Antibody substitutions against a PqqD family protein

The target is a PqqD family protein from Thermoprotei: MSEEHTADTGAKSRYEEIRALKPLRQGTFLGEEGEKFYVAKSEEEVYELSPLAYYIWLLCDGEHTVEDVANTISSEVNMPLEDIVEPLVEVLESLHGAQLVVY

The starting antibody Fv, with its heavy chain (HC) and light chain (LC) each numbered sequentially, is: VH: EVQLVESGGGLVQPGGSLRLSCAASGFTFSDYYMNWVRQAPGKGLEWVGQIRIKSKGYTTHYAESVKGRFTISRDDSKNSLYLQMNSLKTEDTAVYYCAFQEPFLTIGIDYWGQGTTVTVSS VL: DIVMTQTPLSLSVTPGQPASISCKSSQSRPSVDAPRYINWVLQKPGQSPQRLIYEMSKRSSGVPDRFSGSGSGTDFTLKISRVEAEDVGVYYCMQSSSPITFGQGTKLEIK

Structure prediction before any mutation:
């Protein structure tokens, strides 16, 4: 029987690595249409963000830690912090991979 | 323990009207977006529409195929979702499911009812 | 509206063998988190649909680990590492951003 590494799938470990960093959003908000939000990374690179991704991107102001962002979301949606950490890290890492957020 | 029970289906003539209900239990109904999804005989799933929660103004959204003919409403005090169907067409013949969707972090339809059958035929 | 296109529309699989279902989104603009809105739904014969995979790769409670979801960009895949008789039914990919849209379905049968 293979060993299951659910706790080692990365999100909680990654959170502990980045929780004190202060992510700073990159790119220029172009506008929204319906529940889709558009951010230009460059003249030829325009990304679509979901409402959650856009909300997190806006919170990345270079002044708040990842932990501060997690607490803000937890309060907004009235959910325990431990339920917020995994989706927050997943969205932050996607934003970072698209170079829409820097740590 | 979560239950979604649709009712109100039946046989109706083209141009007729029908009102479907969905009774919910086992979860906090008022916290969830509610959806109607239908399935014509032998066909795939088709989203019909959605109603949002109180903090979002109970706004509704509809598939183009039903817009102007169908109206979704909800009564949070009765844990109930409704679908008013007017000007029914034979292509509206389907099993109709209600389904709930967590609006922020859980993306997708969490749970589906058993369905109620609507037959539109002369 | 985003069109979800599944291939194949039908599969016949020997028990114990793997199966793979592809789903492509018509979305033309890159999305930071479109994968979070990708779900797989199973409808077993005579039953209501039930959620199998959410957020592209997360299994719903009670779903065996032989089911896995993956993808990137507009291309998504559901894999069953070892098909069992209980896996028969119709599999739908679904995107849950507004408006919600479903693929055409893939009917899985046992040979």
């Amino acid at each position: 029987m293979s060993e299951e590494h659910t706790a080692d799938t990365g999100a909680k470990s990654r959170y502990e690595e980045i929780r004190a960093l202060k992510p700073l959003r990159q790119g220029t908000f172009l506008g929204e249409e319906g529940e889709k939000f558009y951010v230009a990374k460059s003249e030829e690179e325009v990304y679509e963000l979901s409402p959650l991704a856009y909300y997190i991107w806006l919170l990345c102001d270079g002044e708040h830690t990842v932990e501060d962002v997690a607490n803000t979301i937890s309060s907004e949606v009235n959910m325990p912090l431990e339920d917020i950490v995994e989706p927050l890290v997943e969205v932050l890492e996607s934003l970072h991979g698209a170079q829409l957020v820097v740590y | 323990e979560v239950q979604l029970v649709e009712s109100g289906g039946g046989l109706v003539q083209p141009g007729g009207s029908l009102r479907l209900s969905c009774a919910a239990s086992g979860f906090t109904f008022s916290d969830y977006y509610m959806n109607w999804v239908r399935q014509a005989p032998g066909k795939g799933l088709e989203w019909v529409g959605q109603i949002r929660i109180k903090s979002k103004g109970y706004t509704t959204h509809y598939a183009e195929s039903v817009k102007g003919r169908f109206t979704i409403s909800r009564d949070d005090s009765k844990n109930s979702l409704y679908l008013q169907m007017n000007s029914l067409k034979t292509e509206d013949t389907a099993v109709y499911y209600c389904a709930f969707q967590e609006p922020f972090l859980t993306i997708g339809i969490d749970y589906w009812g058993q369905g109620t059958t609507v037959t539109v035929s002369s | 509206d985003i069109v979800m296109t599944q291939t194949p529309l039908s599969l016949s699989v020997t028990p114990g063998q793997p199966a793979s279902i592809s789903c492509k989104s018509s979305q033309s603009r890159p999305s930071v988190d479109a994968p979070r809105y990708i779900n797989w739904v199973l409808q077993k014969p005579g039953q209501s649909p039930q959620r199998l995979i959410y957020e592209m790769s997360k299994r719903s409670s009670g779903v065996p680990d032989r089911f896995s979801g993956s993808g990137s960009g507009t291309d998504f895949t559901l894999k069953i590492s070892r098909v069992e008789a209980e896996d028969v039914g119709v599999y739908y990919c679904m995107q849950s951003s507004s408006p919600i849209t479903f693929g055409q379905g893939t009917k899985l049968e046992i040979k």

No affinity experiment stands behind what follows; structures and binding outcomes alike are computed predictions.

Would the HC P103Y/LC P30R/LC Y37F mutant be preferred over the starting design? Yes, it is predicted to bind better. In CDR-L1, LC R30 keeps the proline's contact with target Y47 and its backbone hydrogen bond with E48, and reaches further along that target strand to V46, E45 and the backbone of E44. LC F37 still rests against target S50 but, lacking a hydroxyl, loses its hydrogen bond there. HC 103 makes no lasting contact in either form, while HC Y33 and HC R52 gain contacts with target E35. The arginine's reach may help, but no single substitution can be credited. This mutant becomes the parent, the design on which further substitutions are made.

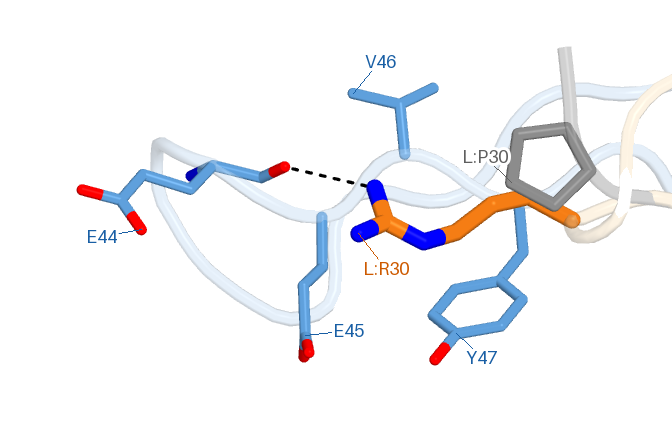
LC P30R beside target E44 to Y47, with the old side chain gray, the new one orange and target residues blue. In every panel, a dashed line is a polar contact in that particular model; the text counts only contacts that most of the models share.

Does LC R36V compromise binding? Yes, predicted binding is severely compromised. In the parent, LC R36 lies against V91 on a target helix; with valine, the antibody cannot be placed reliably on the target. Valine might seem a natural partner for valine, but it is probably too short to span the gap that arginine crosses.

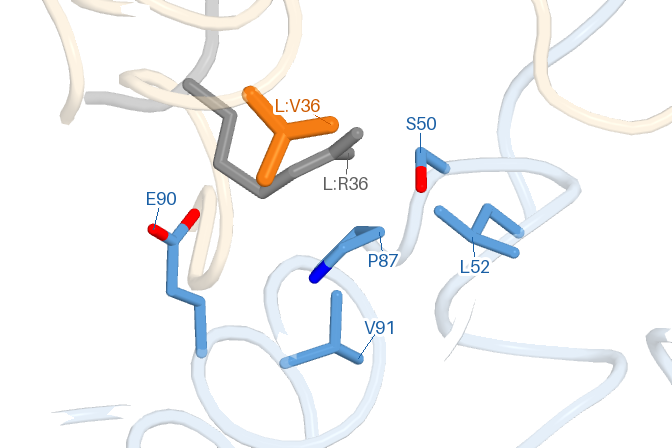
LC R36V with target S50, L52 and V91.

Is LC R36I likely to strengthen binding? No, it is predicted to weaken it greatly, and again no dependable complex emerges. Isoleucine offers more hydrophobic surface than valine, yet does not replace the arginine against target V91. This suggests that a greasy side chain alone is not enough here.

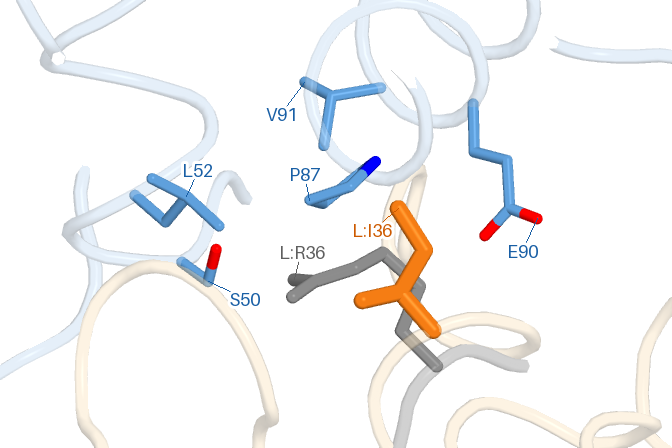
LC R36I with target L52, P87 and V91.

If you try LC D33S, what outcome do you anticipate? The prediction is a steep decline. The parent's LC D33 hydrogen-bonds to S50, in the short link between a target strand and helix, and the mutant has no well-defined binding mode. Serine can also form hydrogen bonds, but it may lack the reach or charge this spot needs.

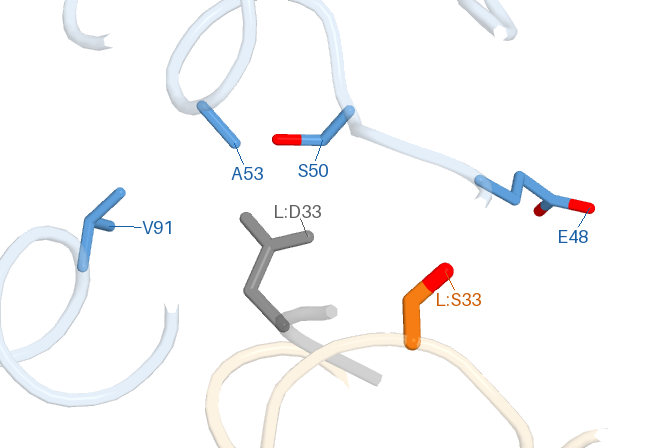
LC D33S overlaid on the parent's pose, near target E48, S50 and A53.

How does LC P35F alter the interaction with the target? The modelled interaction is enhanced. LC P35 has no consistent partner, whereas the phenylalanine lies against E90 on a target helix. Next door, LC R36 gains a hydrogen bond to target S50, while HC V2 and HC F100 lose contact with target M1. The gain could come from the ring's added surface, or from freeing the loop of proline's backbone constraint. This mutant is the new parent.

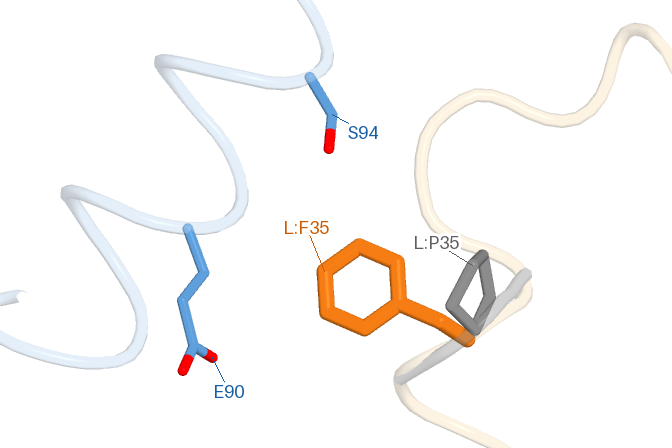
LC P35F with target E90 and S94.

Would HC K56H/HC F104L/LC R30V engage the target better than the parent? No, the parent is predicted to bind far better. HC H56 loses the lysine's glancing contact with target E35. HC L104 still meets target P51, L52 and V77, but misses Y55, which the phenylalanine reaches. LC V30 keeps target Y47 and the backbone bond to E48 but gives up E45. A hydrogen bond gained between LC Q27 and target E48 does not compensate. Every substitution shortens a side chain, so lost reach is a plausible cause, though their shares cannot be separated.

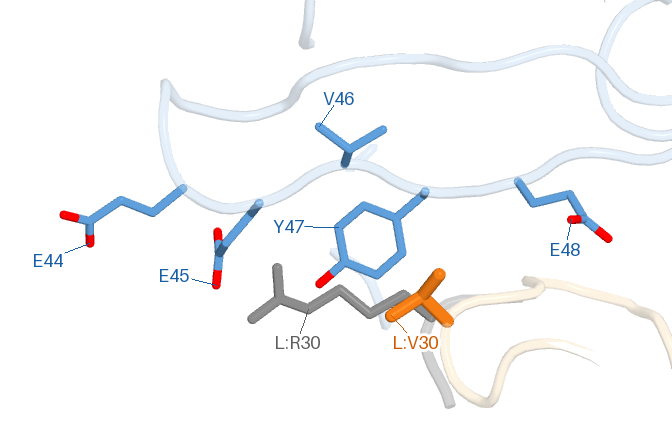
LC R30V with target E45, Y47 and E48.

Is binding compromised by LC S97R? Yes, it is predicted to be weaker. LC S97, in CDR-L3, only grazes target K36. The arginine packs against that lysine, hydrogen-bonds to the backbone of target E35 and forms a salt bridge with target E48. These added contacts do not explain the decline. Perhaps fitting a bulky positive side chain beside a lysine costs more than they return.

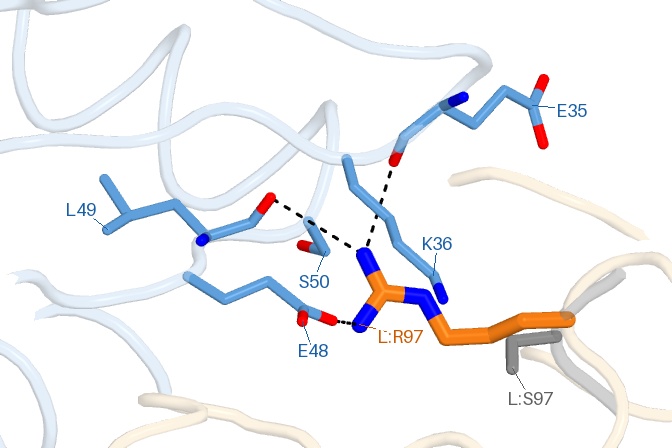
LC S97R with target E35, K36 and E48.

Is LC V32Q likely to tighten binding? No, it is expected to weaken it sharply. LC V32 sits among target Y47, L49, S94 and L95, where strand meets helix, while its backbone pairs with that of target E48. The glutamine mutant yields no trustworthy arrangement of the complex. A longer, polar side chain probably suits this largely hydrophobic pocket poorly, since burying an amide without hydrogen-bond partners is costly.

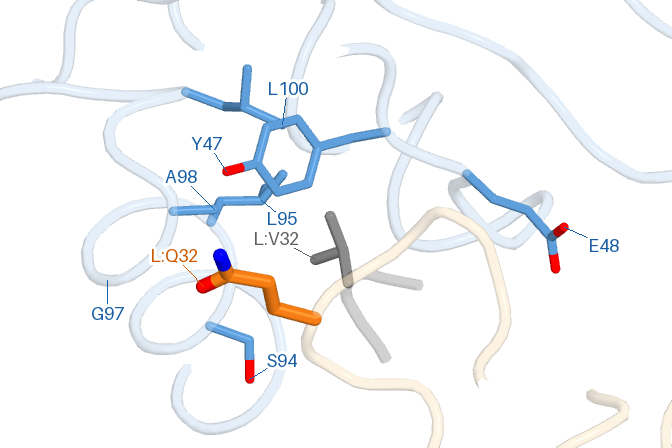
LC V32Q overlaid on the parent's pose, among target Y47, S94 and L95.

What would you anticipate from LC D33F/LC F35K/LC S97W? A large decline is predicted, and the mutant's position on the target is uncertain. The substitutions remove the aspartate that bonds to the backbone and side chain of target S50, replace the ring against target E90, and put a bulky group where serine skims target K36. Lysine might in principle pair with target E90, but nothing here shows that it does. Given the LC D33S result, losing the aspartate is a reasonable suspect, although the other substitutions may contribute.

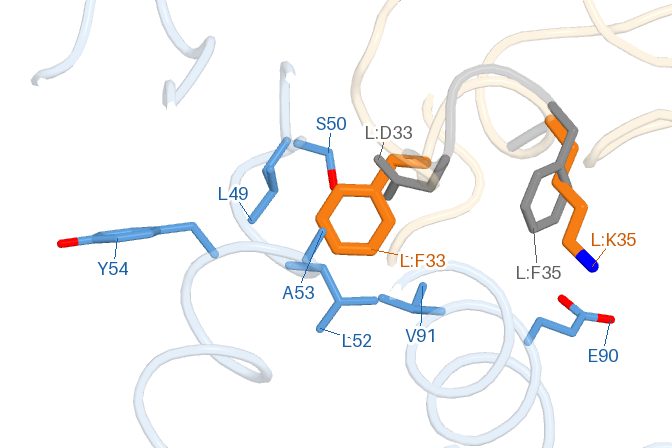
LC D33F/LC F35K overlaid on the parent's pose, near target S50, E90 and V91.

How does LC F37Y change the interaction? It enhances it, according to the prediction. This restores the starting tyrosine, and both rings lie against target S50. The hydrogen bond seen in the starting design does not reappear, so the contacts leave the gain unexplained; the hydroxyl may simply suit these polar surroundings. A successful combination, like the first mutant, can thus contain a substitution worth undoing later. LC Y37 is carried forward in the new parent.

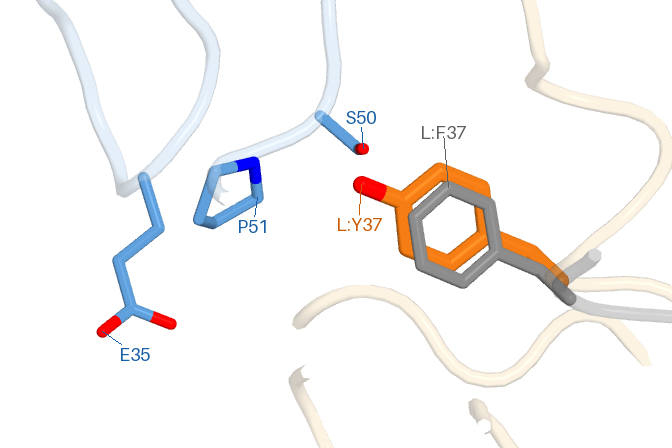
LC F37Y with target E35, S50 and P51.

Would the LC D33N mutant be preferred over this parent? No, the parent's computed binding is much better. Asparagine is almost the same size and shape as the aspartate that holds target S50, yet the mutant finds no convincing fit. That points to the charged carboxylate, which accepts hydrogen bonds more strongly than a neutral amide.

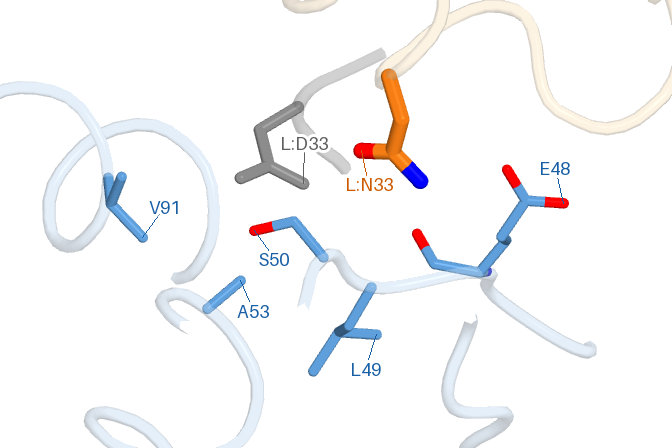
LC D33N overlaid on the parent's pose, near target L49, S50 and A53.

Does LC R36K compromise binding? Yes, the predicted loss is large. In this parent, LC R36 hydrogen-bonds to target S50 and presses against L52 and V91, whereas lysine merely brushes them. LC D33 gains some packing against target S50, but that does not offset the loss. Positive charge alone appears insufficient. Together with the valine and isoleucine mutants, this suggests a need for arginine's length and its flat, hydrogen-bonding guanidinium group.

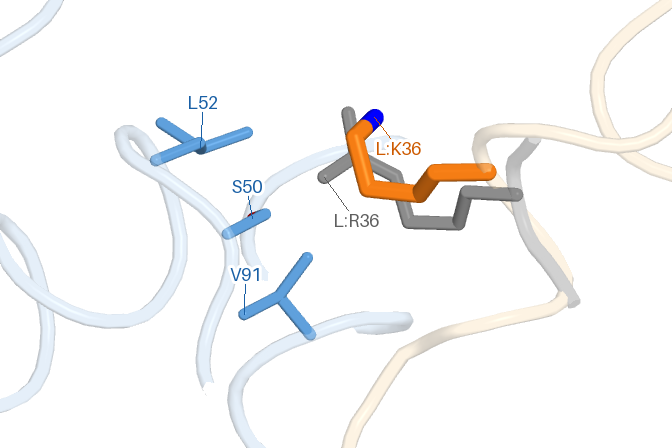
LC R36K with target S50, L52 and V91.

Is LC M56A likely to strengthen binding? No, it is predicted to be about neutral. Neither methionine nor alanine at this CDR-L2 position stays in touch with the target, which probably explains why trimming the side chain matters so little. The parent keeps its methionine.

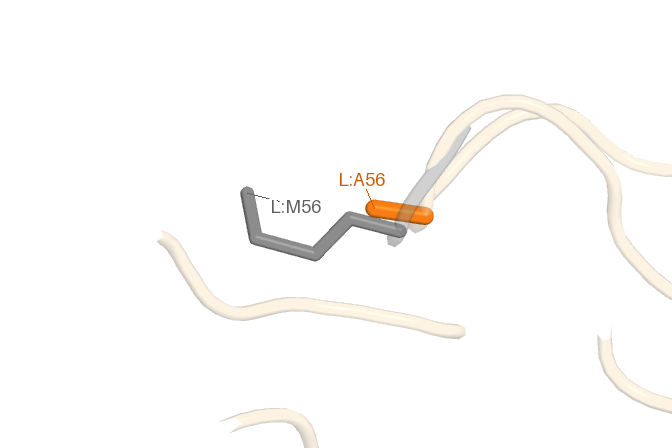
LC M56A, with no target residue close enough to be drawn.

If you try LC D33E, what do you expect for binding? The computed outcome is a marked decline. Glutamate keeps the charge and still bonds to the backbone and side chain of target S50. HC Y103 even gains contact with target E35 and P51, and LC Q27 bonds to target E48, so the contacts alone do not account for the result. The extra methylene may strain the side chain or displace the loop. Read alongside serine and asparagine, it implies that both aspartate's charge and its length matter.

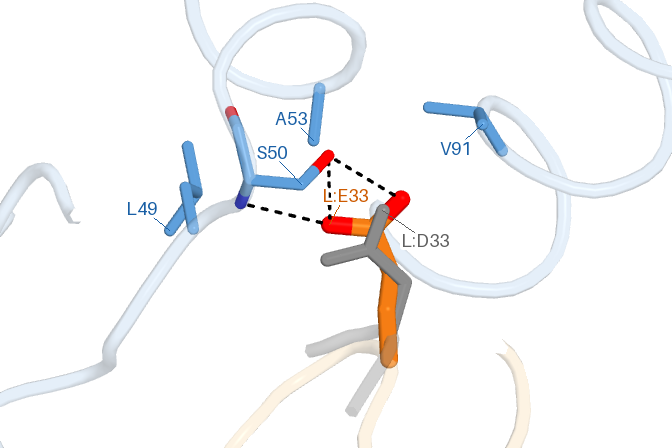
LC D33E with target L49, S50 and A53.

What does LC S97A do to the interaction? The modelled interaction is diminished. Removing the hydroxyl ends the serine's faint contact with target K36, a small change to account for the drop. Since arginine also fares worse, a small polar residue may fit best here, perhaps by supporting the shape of CDR-L3.

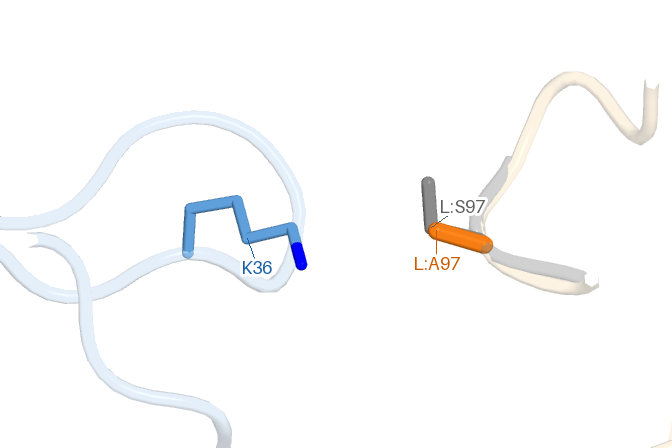
LC S97A with target K36.

Would LC V32Y be favored over the parent for engaging the target? No, the parent is predicted to bind far more strongly. Where valine nestles against target Y47, L49, S94 and L95, tyrosine leaves the complex without a reliable geometry. The ring is probably too large for the pocket. Tyrosine and glutamine both exceed valine in length and polarity, so the site appears to prefer something compact and nonpolar.

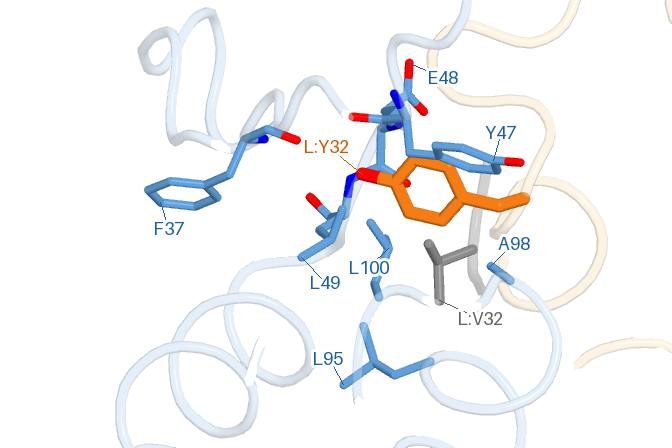
LC V32Y overlaid on the parent's pose, among target Y47, L49 and L95.

Does HC Y33A/LC R30K/LC Y37F compromise binding? No, predicted binding is essentially intact. HC A33 loses the tyrosine's hydrogen bond and packing with target E35. LC K30 drops target V46 but preserves the arginine's salt bridge with target E45, its contact with Y47 and the backbone bond to E48. LC F37 stays against target S50. Elsewhere, LC R29 gains contact with target Y38, and LC S31 bonds to the backbone of target E48. Because tyrosine outperforms phenylalanine at LC 37 when tested alone, the even result may hide offsetting effects. The parent is retained.

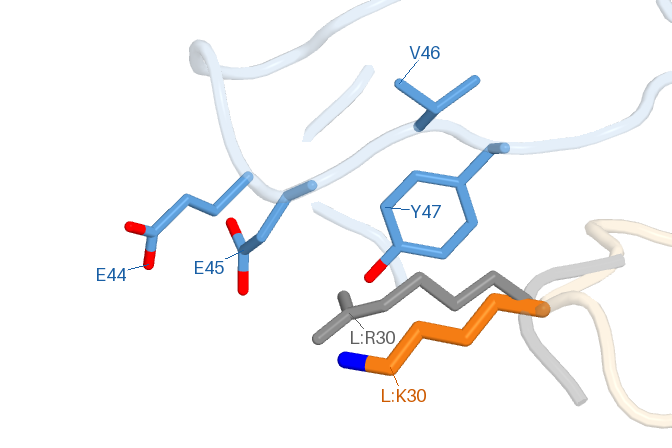
LC R30K with target E45, V46 and Y47.

The best design overall carries HC P103Y/LC P30R/LC P35F, has a confidently modelled interface and is predicted to bind far better than the start: VH: EVQLVESGGGLVQPGGSLRLSCAASGFTFSDYYMNWVRQAPGKGLEWVGQIRIKSKGYTTHYAESVKGRFTISRDDSKNSLYLQMNSLKTEDTAVYYCAFQEYFLTIGIDYWGQGTTVTVSS VL: DIVMTQTPLSLSVTPGQPASISCKSSQSRRSVDAFRYINWVLQKPGQSPQRLIYEMSKRSSGVPDRFSGSGSGTDFTLKISRVEAEDVGVYYCMQSSSPITFGQGTKLEIK

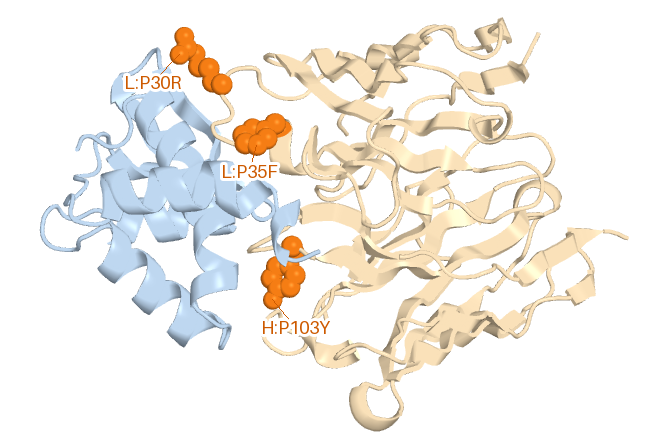
The whole final complex, with the target pale blue, the binder pale orange and the side chains that differ from the start as orange spheres.

Against this target, the predictions favor a CDR-L1 that pairs its backbone with target E48 and presents closely fitted side chains. They call for a compact, hydrophobic valine at LC 32 between the target's strand and helix, an aspartate at LC 33 to hold target S50, and an arginine at LC 36 to reach target S50, L52 and V91. Around that core they prefer tyrosine at LC 37, serine at LC 97 and phenylalanine over proline at LC 35, although that ring's contact with target E90 does not persist in the final model. A long, positive side chain at LC 30 appears to suit target E45, but it is tested only in combinations.

In the final model, HC F104 and HC L105 cover a hydrophobic patch around target L52, HC Y33, HC R52 and HC K56 gather at target E35, and LC K58 forms salt bridges with target E86 and E90. None of these is tested alone, so their individual worth is less certain. The predictions argue most clearly against longer, more polar residues at LC 32, short hydrophobic ones at LC 36, and the seemingly conservative substitutions LC D33N, LC D33E and LC R36K.